Client: What surface does this nanobody cover on its target, a KTSC domain-containing protein from Microbacteriaceae?

Target sequence: MTRSDRRAHDGCVPWIDVLDSTTIDAVRYDAARGLLDIRFTSEQVYRYERVPEFVFRALLRADSKGRYFNDVIRDGYDYEEVG

Starting nanobody: QVQLVESGGGLVQPGGSLRLSCAASGFSISSSDFAWVGWFRQAPGQGLEAVAAIIISDGSTYYADSVKGRFTISRDNSKNTLYLQMNSLRAEDTAVYYCAANELDSDGRGRAKEYWGQGTLVTVSS

Predicted structure:
């Protein structure tokens, strides 16, 4: 998978590179729809649904984004693989 | 069975204060089975707005920009109760306030749940 996908606009929202995580490569959040996309360092992209904006903001502020994902997001929201 | 019951709403003048309570039962508000507990509000004809929340795993808090500096979320684990202290109230804070919690999907099958109280009305008017 190329880096160009991380910067593409799919109509709304650019990817934000996550440089301080060994498990998460990039994130993007569509506030109007409550959609949180996470690209993992494994190259998979998952879309989490009905995610409140404060959950996304807390992910960005987390000291360990991988642990925050495991604690709050992975099991807290419905999801589908999109990439 | 998880239940959330709000109380403390009412009529208050602009600049006044109220404290909302949310009594939780069927789970502990500090339980690692839940991701967050929080307050949402809905003014007439508008969508739900997240007002404040506590992330259970690390105790961190979130506030909407419109309430920062005026509202404080807290919890008393011994009473299993979530609070929202609302100071410097404005007409724009008039809404039904809801307590909510997000239960994690402990078996990994996409069955996470949100629980909601019935709401308590806050009216800020002269």
């Amino acid at each position: 998978m190329t880096r160009s996908d991380r910067r593409a606009h799919d109509g709304c929202v650019p990817w934000i590179d996550v440089l301080d995580s060994t498990t998460i490569d990039a994130v993007r959040y569509d506030a109007a729809r409550g959609l949180l996309d996470i690209r993992f360092t494994s190259e998979q992209v998952y879309r989490y649904e009905r995610v409140p904006e404060f959950v996304f903001r807390a992910l960005l502020r987390a000291d360990s984004k991988g642990r925050y994902f495991n604690d709050v997001i992975r099991d807290g929201y419905d999801y589908e693989e999109v990439g | 069975q998880v239940q959330l019951v709000e109380s403390g709403g009412g009529l208050v003048q602009p600049g006044g204060s109220l404290r909302l309570s949310c009594a939780a039962s069927g789970f502990s508000i500090s339980s690692s089975d839940f991701a967050w507990v929080g307050w949402f509000r809905q003014a007439p004809g508008q969508g739900l707005e997240a007002v404040a929340a506590i992330i259970i795993s690390d105790g961190s808090t979130y506030y909407a920009d419109s309430v920062k500096g005026r509202f404080t979320i807290s919890r008393d684990n011994s009473k299993n109760t979530l609070y929202l202290q609302m100071n410097s109230l404005r007409a724009e804070d008039t809404a039904v306030y809801y307590c909510a919690a997000n239960e994690l999907d402990s078996d990994g099958r996409g069955r996470a749940k949100e629980y909601w109280g019935q709401g308590t009305l806050v009216t800020v008017s002269s």

Consultant: It covers two helical stretches and their adjoining loops, where the target presents hydrophobic Phe54 and Val72, acidic Asp71 and Asp75, and the loop residues Gly76 and Tyr77. All structures and binding outcomes here are computed, not measured. Numbering runs sequentially along each chain and follows no antibody scheme.

Client: Each design builds on the best design so far. What do the nanobody substitutions Ala35→Met and Thr61→Ser do?

Consultant: They are predicted to be deleterious, so the starting design stays. Ala35 in CDR1 rests against the target's Val72, while Thr61 in CDR2 only grazes its Arg61. The variant has no reliable modelled placement, so its contacts are unknown. Methionine may be too large for the space alanine occupies.

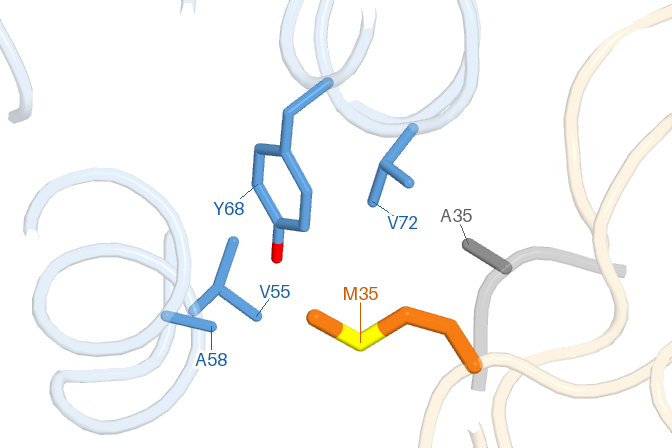
Ala35→Met near target Val55, Ala58, Tyr68 and Val72, with the old side chain gray, the new one orange and target residues blue. Throughout, dashed lines are the polar contacts of just the one model drawn; the description keeps to bonds found in a majority of the models.

Client: What about Ala35→Gly with Asn102→Lys?

Consultant: This design is predicted to bind far better, and both substitutions carry forward. In CDR3, Lys102 keeps asparagine's hydrogen bond to the backbone of target Gly76 and adds packing against Gly76 and Tyr77, plausibly through its long aliphatic stem. Gly35, lacking a methyl group, only brushes target Val72. The added packing is a tempting explanation, but either substitution could contribute.

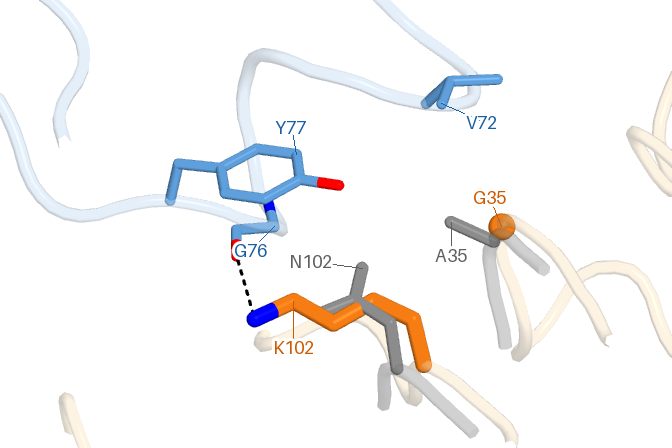
Asn102→Lys and Ala35→Gly with target Val72, Gly76 and Tyr77.

Client: And Ser60→Asn with Leu104→Asn?

Consultant: The pair is predicted to destabilize the complex greatly and is dropped. Leu104 in CDR3 lies against target Asp75, whereas polar asparagine merely skims Asp71 and Val72. Position 60 in CDR2 goes from no stable contact to grazing target Arg61. The backbone hydrogen bond with Asp75 also shifts from binder Asp105 to Ala112, while binder Ser57 loses its packing on Asp71 and Thr61 its hydrogen bond to Arg61. Leucine may help hold the loop in register.

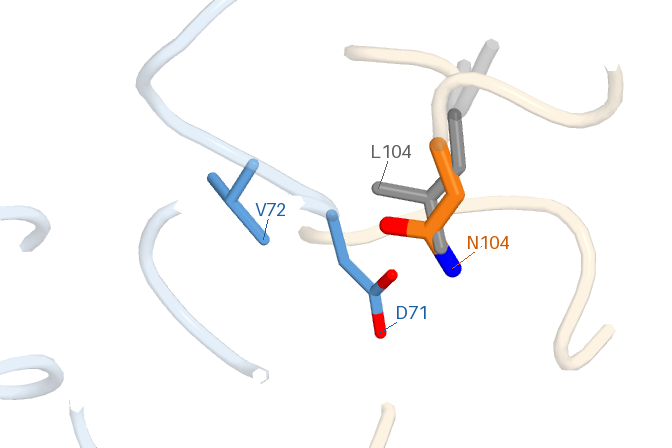
Leu104→Asn near target Asp71 and Val72, with the old binder laid onto the new pose.

Client: How do Ser57→Ala and Ser106→His fare?

Consultant: They are predicted to be beneficial and join the best design so far. Ala57 in CDR2 sits against target Asp71, as serine does. In CDR3, Ser106 hardly reaches target Asp75, but the longer histidine hydrogen-bonds to it. That may outweigh the loss of binder Thr61's backbone hydrogen bond to target Arg61, though alanine could also help.

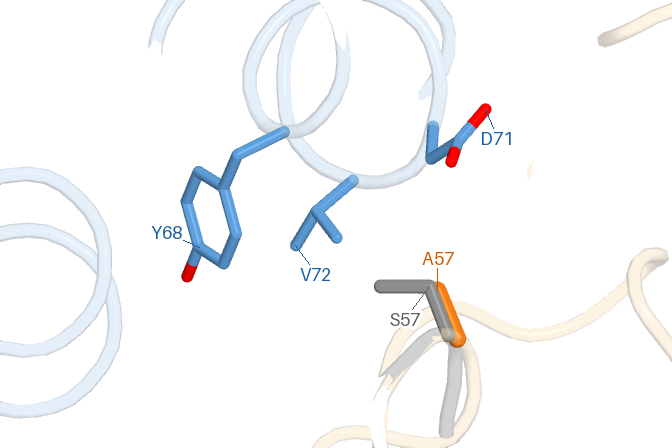
Ser57→Ala beside target Tyr68, Asp71 and Val72.

Client: What happens with Ala57→Ser and Lys102→Asn?

Consultant: The design is predicted to bind worse, so alanine and lysine stay. Asn102 retains the hydrogen bond to target Gly76 but gives up the packing on Gly76 and Tyr77. Ser57 trades alanine's packing on target Asp71 for glancing contact with Asp71 and Val72. Looser packing at either site could account for the result.

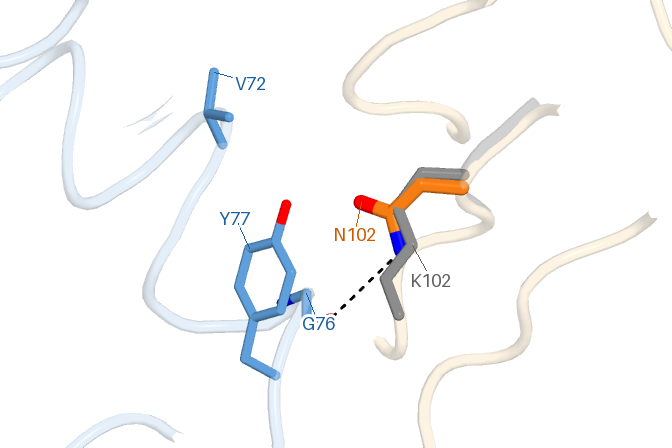
Lys102→Asn with target Val72, Gly76 and Tyr77.

Client: And His106→Arg together with Asp107→Leu?

Consultant: That combination is predicted to be roughly neutral and is not kept. In place of histidine's hydrogen bond, Arg106 forms a salt bridge with target Asp75, hydrogen-bonds to the backbone of Asn70 and Asp71, and lies against Asp71 and Asp75. Position 107 in CDR3 makes no lasting contact either way. The richer contacts leave the unchanged outcome unexplained.

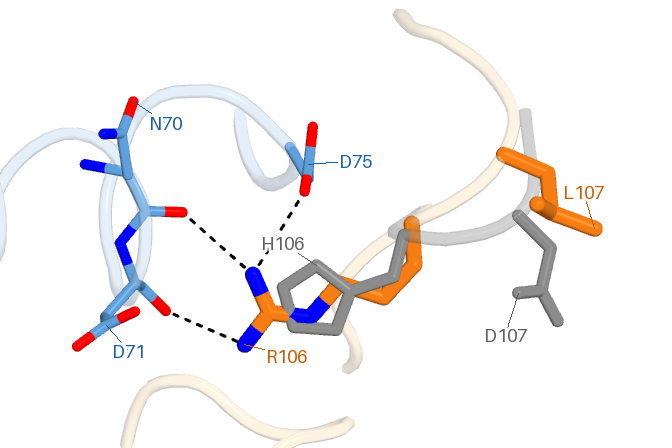
His106→Arg and Asp107→Leu with target Asn70, Asp71 and Asp75.

Client: What if His106→Arg comes with Asp58→Val?

Consultant: This pair is predicted to stabilize the complex, and both are kept. Arg106 again pairs with target Asp75 and bonds to the backbone of Asn70 and Asp71. In CDR2, Val58 grazes target Tyr68 just as aspartate does, while binder Ile55 shifts its packing from target Ala58 to Val72. Since arginine brings no net gain alongside Leu107, valine is a likely contributor, perhaps by removing a negative charge near a hydrophobic patch flanked by acids.

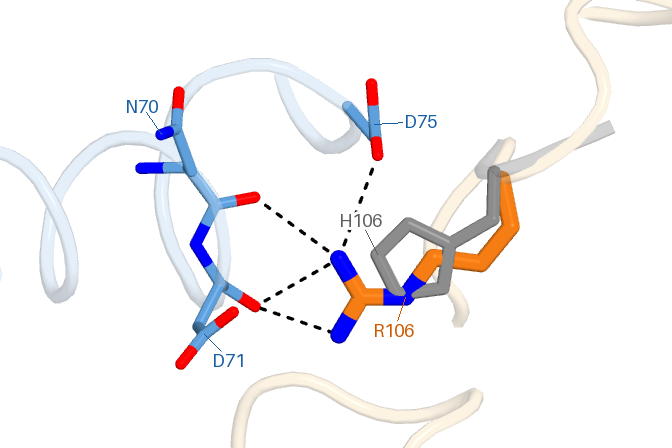
His106→Arg beside target Asn70, Asp71 and Asp75.

Client: How about Leu104→Tyr and Arg111→Leu?

Consultant: They are predicted to be strongly deleterious, and neither is retained. Where leucine leans on target Asp75, tyrosine spreads over Val72, Asp75 and Gly76 and hydrogen-bonds to the Val72 backbone. However, binder Arg106 loses its bond to target Asn70. Position 111 in CDR3 has no persistent contact before or after. The contacts hardly explain so large a loss, though either substitution might disturb the loop's shape.

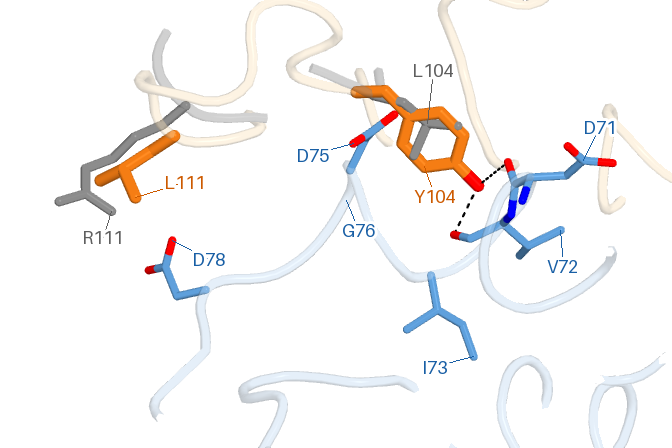
Leu104→Tyr and Arg111→Leu with target residues including Val72, Asp75 and Gly76.

Client: What do Trp36→Ile and Leu104→Trp give?

Consultant: A design that is predicted to bind far worse, and it is set aside. Trp36 in CDR1 packs against target Pro52 and Phe54 and hydrogen-bonds to Tyr77, while Leu104 rests on Asp75. The variant cannot be placed with confidence. Isoleucine lacks both the broad ring and its hydrogen-bond donor, and tryptophan at 104 may be too bulky.

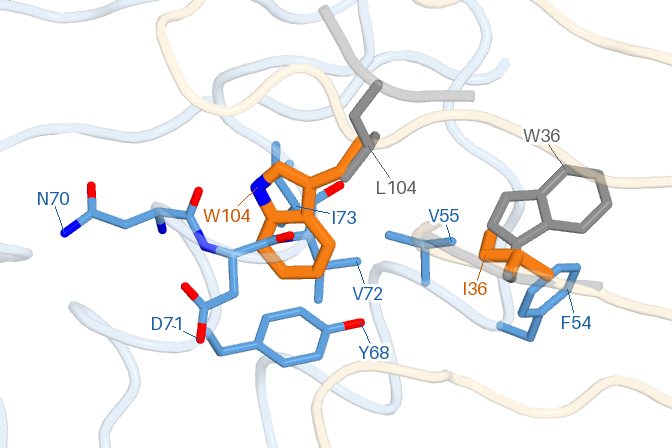
Trp36→Ile and Leu104→Trp laid onto the earlier design's pose, with target residues including Phe54, Tyr68, Asp71 and Val72.

Client: And Ala57→Val with Ala112→Gly?

Consultant: These are predicted to destabilize the complex, so both alanines remain. Valine keeps the contact with target Asp71. Ala112 in CDR3 sits against target Gly76, whereas glycine only brushes Asp75 and Gly76. Binder Gly110 gains a backbone hydrogen bond with target Asp78, but Arg106 loses its bond to Asn70. Lost packing and a more flexible loop are plausible causes.

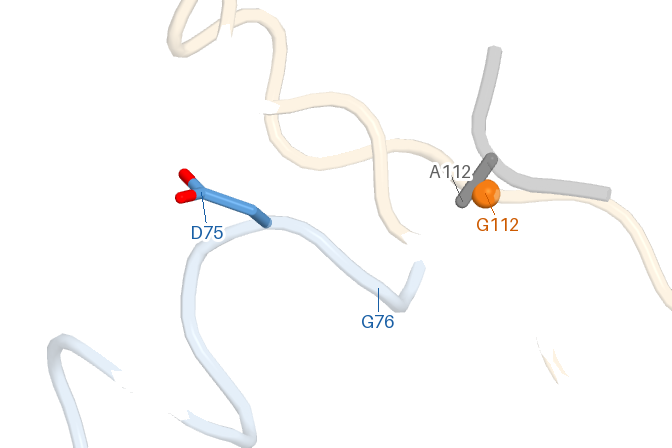
Ala112→Gly near target Asp75 and Gly76.

Client: What comes of Trp36→Gln and Leu104→Gly?

Consultant: Together they are predicted to be highly deleterious and are discarded. No dependable binding geometry emerges, so any reason is an inference. Glutamine can donate a hydrogen bond but offers no aromatic face to target Pro52 and Phe54, and glycine has no side chain to lay against Asp75.

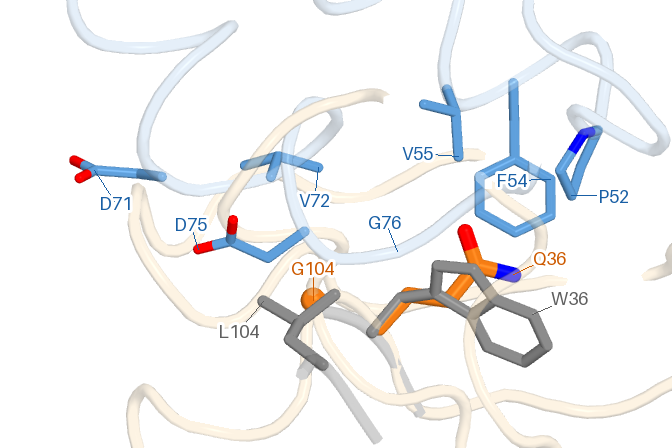
Trp36→Gln and Leu104→Gly laid onto the earlier design's pose, with target residues including Pro52, Phe54 and Asp75.

Client: What about Asp33→Asn and Asp107→Leu?

Consultant: Their effect is predicted to be about neutral, and the best design so far stands. Neither position 33 in CDR1 nor position 107 engages the target steadily, before or after. Removing negative charge away from the contacts seems to offer little, even though the target site carries acids.

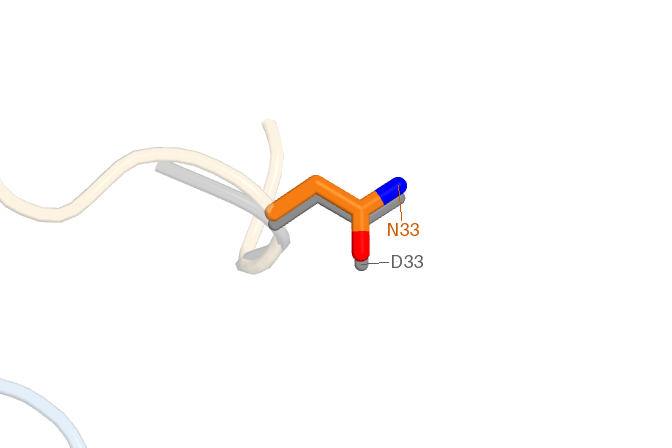
Asp33→Asn, with no target residue close enough to be drawn.

Client: And Lys102→Asn with Glu114→Trp?

Consultant: This variant is predicted to bind worse and is not adopted. Trp114 in CDR3 reaches target Pro52, where glutamate has no stable contact. But Asn102 keeps only the hydrogen bond to target Gly76, losing the packing there and on Tyr77, and the binder's framework Phe40 comes off target Phe54. The new contact apparently does not make up for these losses.

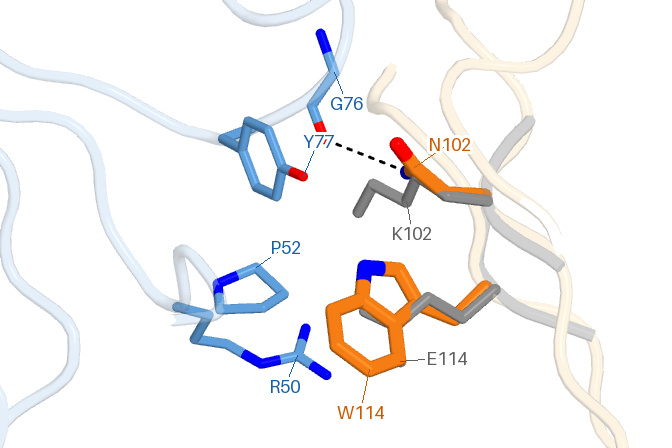
Lys102→Asn and Glu114→Trp with target Arg50, Pro52, Gly76 and Tyr77.

Client: How does Lys102→Arg do with Arg106→Ser?

Consultant: The pair is predicted to destabilize the complex severely, so it is dropped. Arg102 preserves the hydrogen bond to target Gly76 and the packing on Tyr77, though not that on Gly76. Ser106 scarcely reaches target Asp75, giving up the salt bridge, the backbone bonds and the packing on Asp71. Position 106 loses more and probably bears more of the cost.

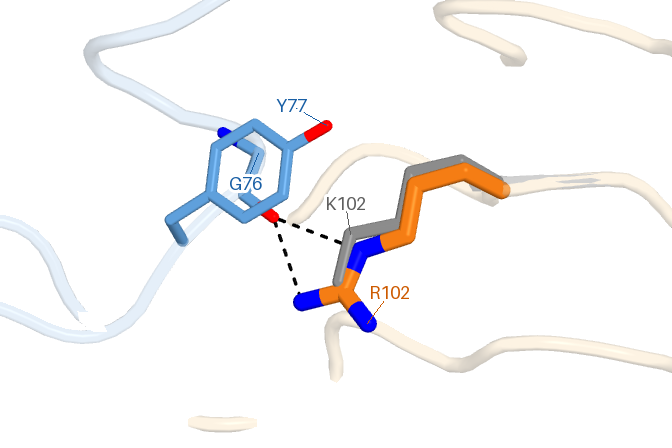
Lys102→Arg beside target Gly76 and Tyr77.

Client: What of Val58→Asp and Lys102→Asn?

Consultant: They are predicted to be deleterious, leaving valine and lysine in place. Asp58 loses valine's light touch on target Tyr68, and binder Ile55 no longer packs against Val72. Asn102 here only skims target Gly76 and Tyr77, without the hydrogen bond. Both CDR2 and CDR3 appear to loosen.

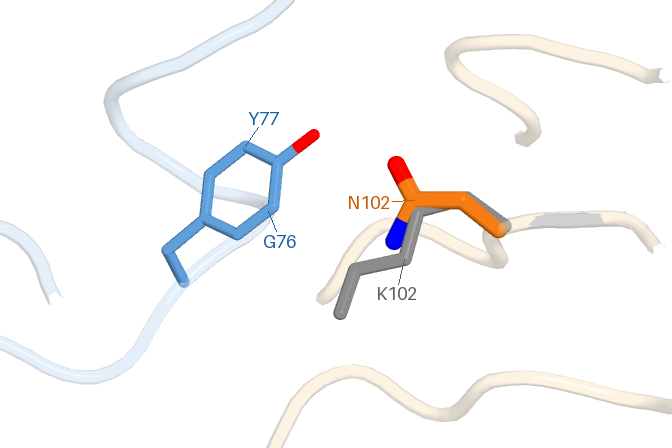
Lys102→Asn beside target Gly76 and Tyr77.

Client: And Arg106→Lys with Glu114→Phe?

Consultant: That design is predicted to bind far worse and is rejected. Lys106 keeps the positive charge but only grazes target Asp75, with no salt bridge or bonds to Asn70 and Asp71. Phe114, like glutamate, finds no steady partner, and binder Phe40 loses contact with target Phe54. Arginine's guanidinium group can donate hydrogen bonds in several directions, which may matter more than charge alone, although Phe114 could share the blame.

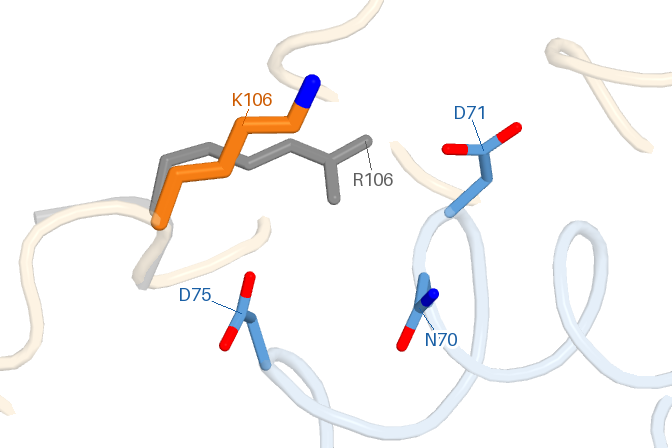
Arg106→Lys with target Asn70, Asp71 and Asp75.

Client: What do Ile56→Val and Val58→Asp do?

Consultant: They are predicted to destabilize the complex, and neither carries forward. Position 56 in CDR2 has no consistent contact in either form, and Asp58 loses the slight contact with target Tyr68. Binder Ile55 moves from target Val72 back to Ala58, and Thr61 regains its backbone bond to target Arg61. Val58 may therefore act indirectly, by influencing how CDR2 sits.

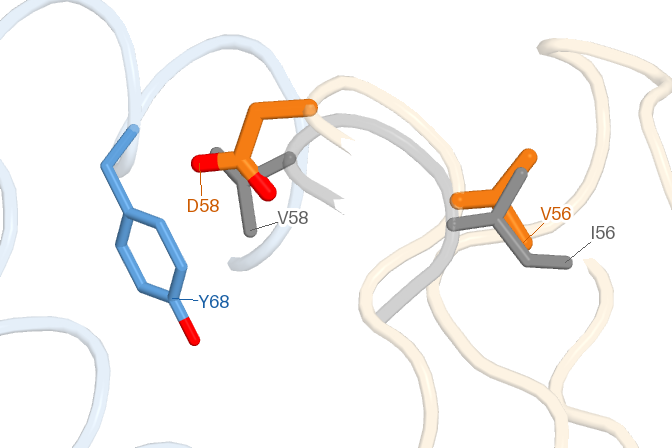
Val58→Asp and Ile56→Val with target Tyr68.

Client: How about Ile55→Leu and Tyr62→Ala?

Consultant: These CDR2 substitutions are predicted to be strongly deleterious and are not kept. Both positions still touch target Phe54, but Leu55 loses Val72, and alanine offers much less surface than tyrosine. Binder Asp65 and Glu114 gain salt bridges to target Arg57 and Arg50, respectively, while binder Lys68 comes near the like-charged Arg57 and Arg106 loses its bond to Asn70. Peripheral salt bridges seem a poor exchange for central packing.

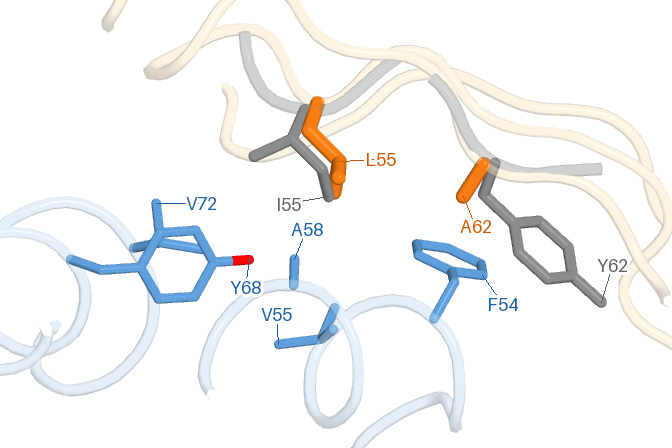
Ile55→Leu and Tyr62→Ala with target Phe54, Val55, Ala58, Tyr68 and Val72.

Client: Which design is best overall?

Consultant: The one carrying Ala35→Gly, Ser57→Ala, Asp58→Val, Asn102→Lys and Ser106→Arg relative to the start. It is predicted to bind far better than the starting nanobody, and its interface is modelled with confidence.

Final sequence: QVQLVESGGGLVQPGGSLRLSCAASGFSISSSDFGWVGWFRQAPGQGLEAVAAIIIAVGSTYYADSVKGRFTISRDNSKNTLYLQMNSLRAEDTAVYYCAAKELDRDGRGRAKEYWGQGTLVTVSS

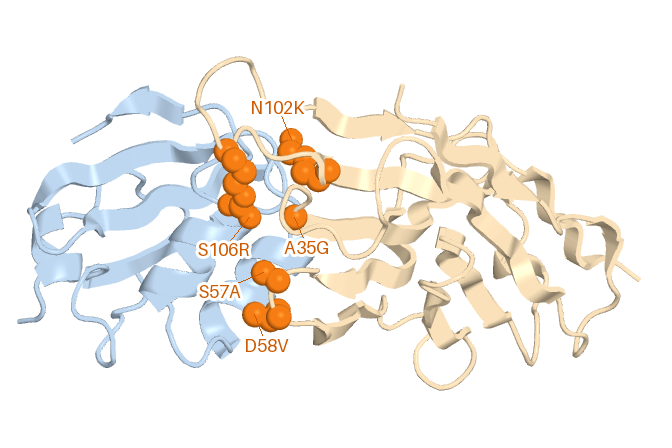
The whole final complex, with the target pale blue, the binder pale orange and side chains that differ from the start as orange spheres.

Client: So what does this target want from a binder?

Consultant: The substitutions come in pairs, so preferences at single positions are inferences. The predictions favor a hydrophobic, partly aromatic cradle for target Phe54, formed by binder Trp36, Phe40, Ala50, Ala53, Ile55 and Tyr62. Trp36 also hydrogen-bonds to target Tyr77, and Ile55 reaches Val72. Nearby, they favor small side chains at binder positions 35 and 57, and valine over aspartate at 58.

In CDR3, they favor Lys102 lying along target Gly76 and Tyr77, and Arg106 pairing with Asp75 while bonding to the backbone of Asn70 and Asp71. Binder Leu104 and the Asp105 backbone also hold Asp75, and Ala112 rests against Gly76.

The predictions argue against trimming the aromatics at binder positions 36 and 62, enlarging 35, shortening 102 to asparagine, or putting lysine or serine at 106. Every design that replaces Leu104, whether with a smaller, polar or aromatic residue, is predicted to bind far worse. Removing the acids at 33 and 107 offers little, and extra contacts are best avoided when they come at the expense of those around target Phe54 and the stretch from Asn70 to Tyr77.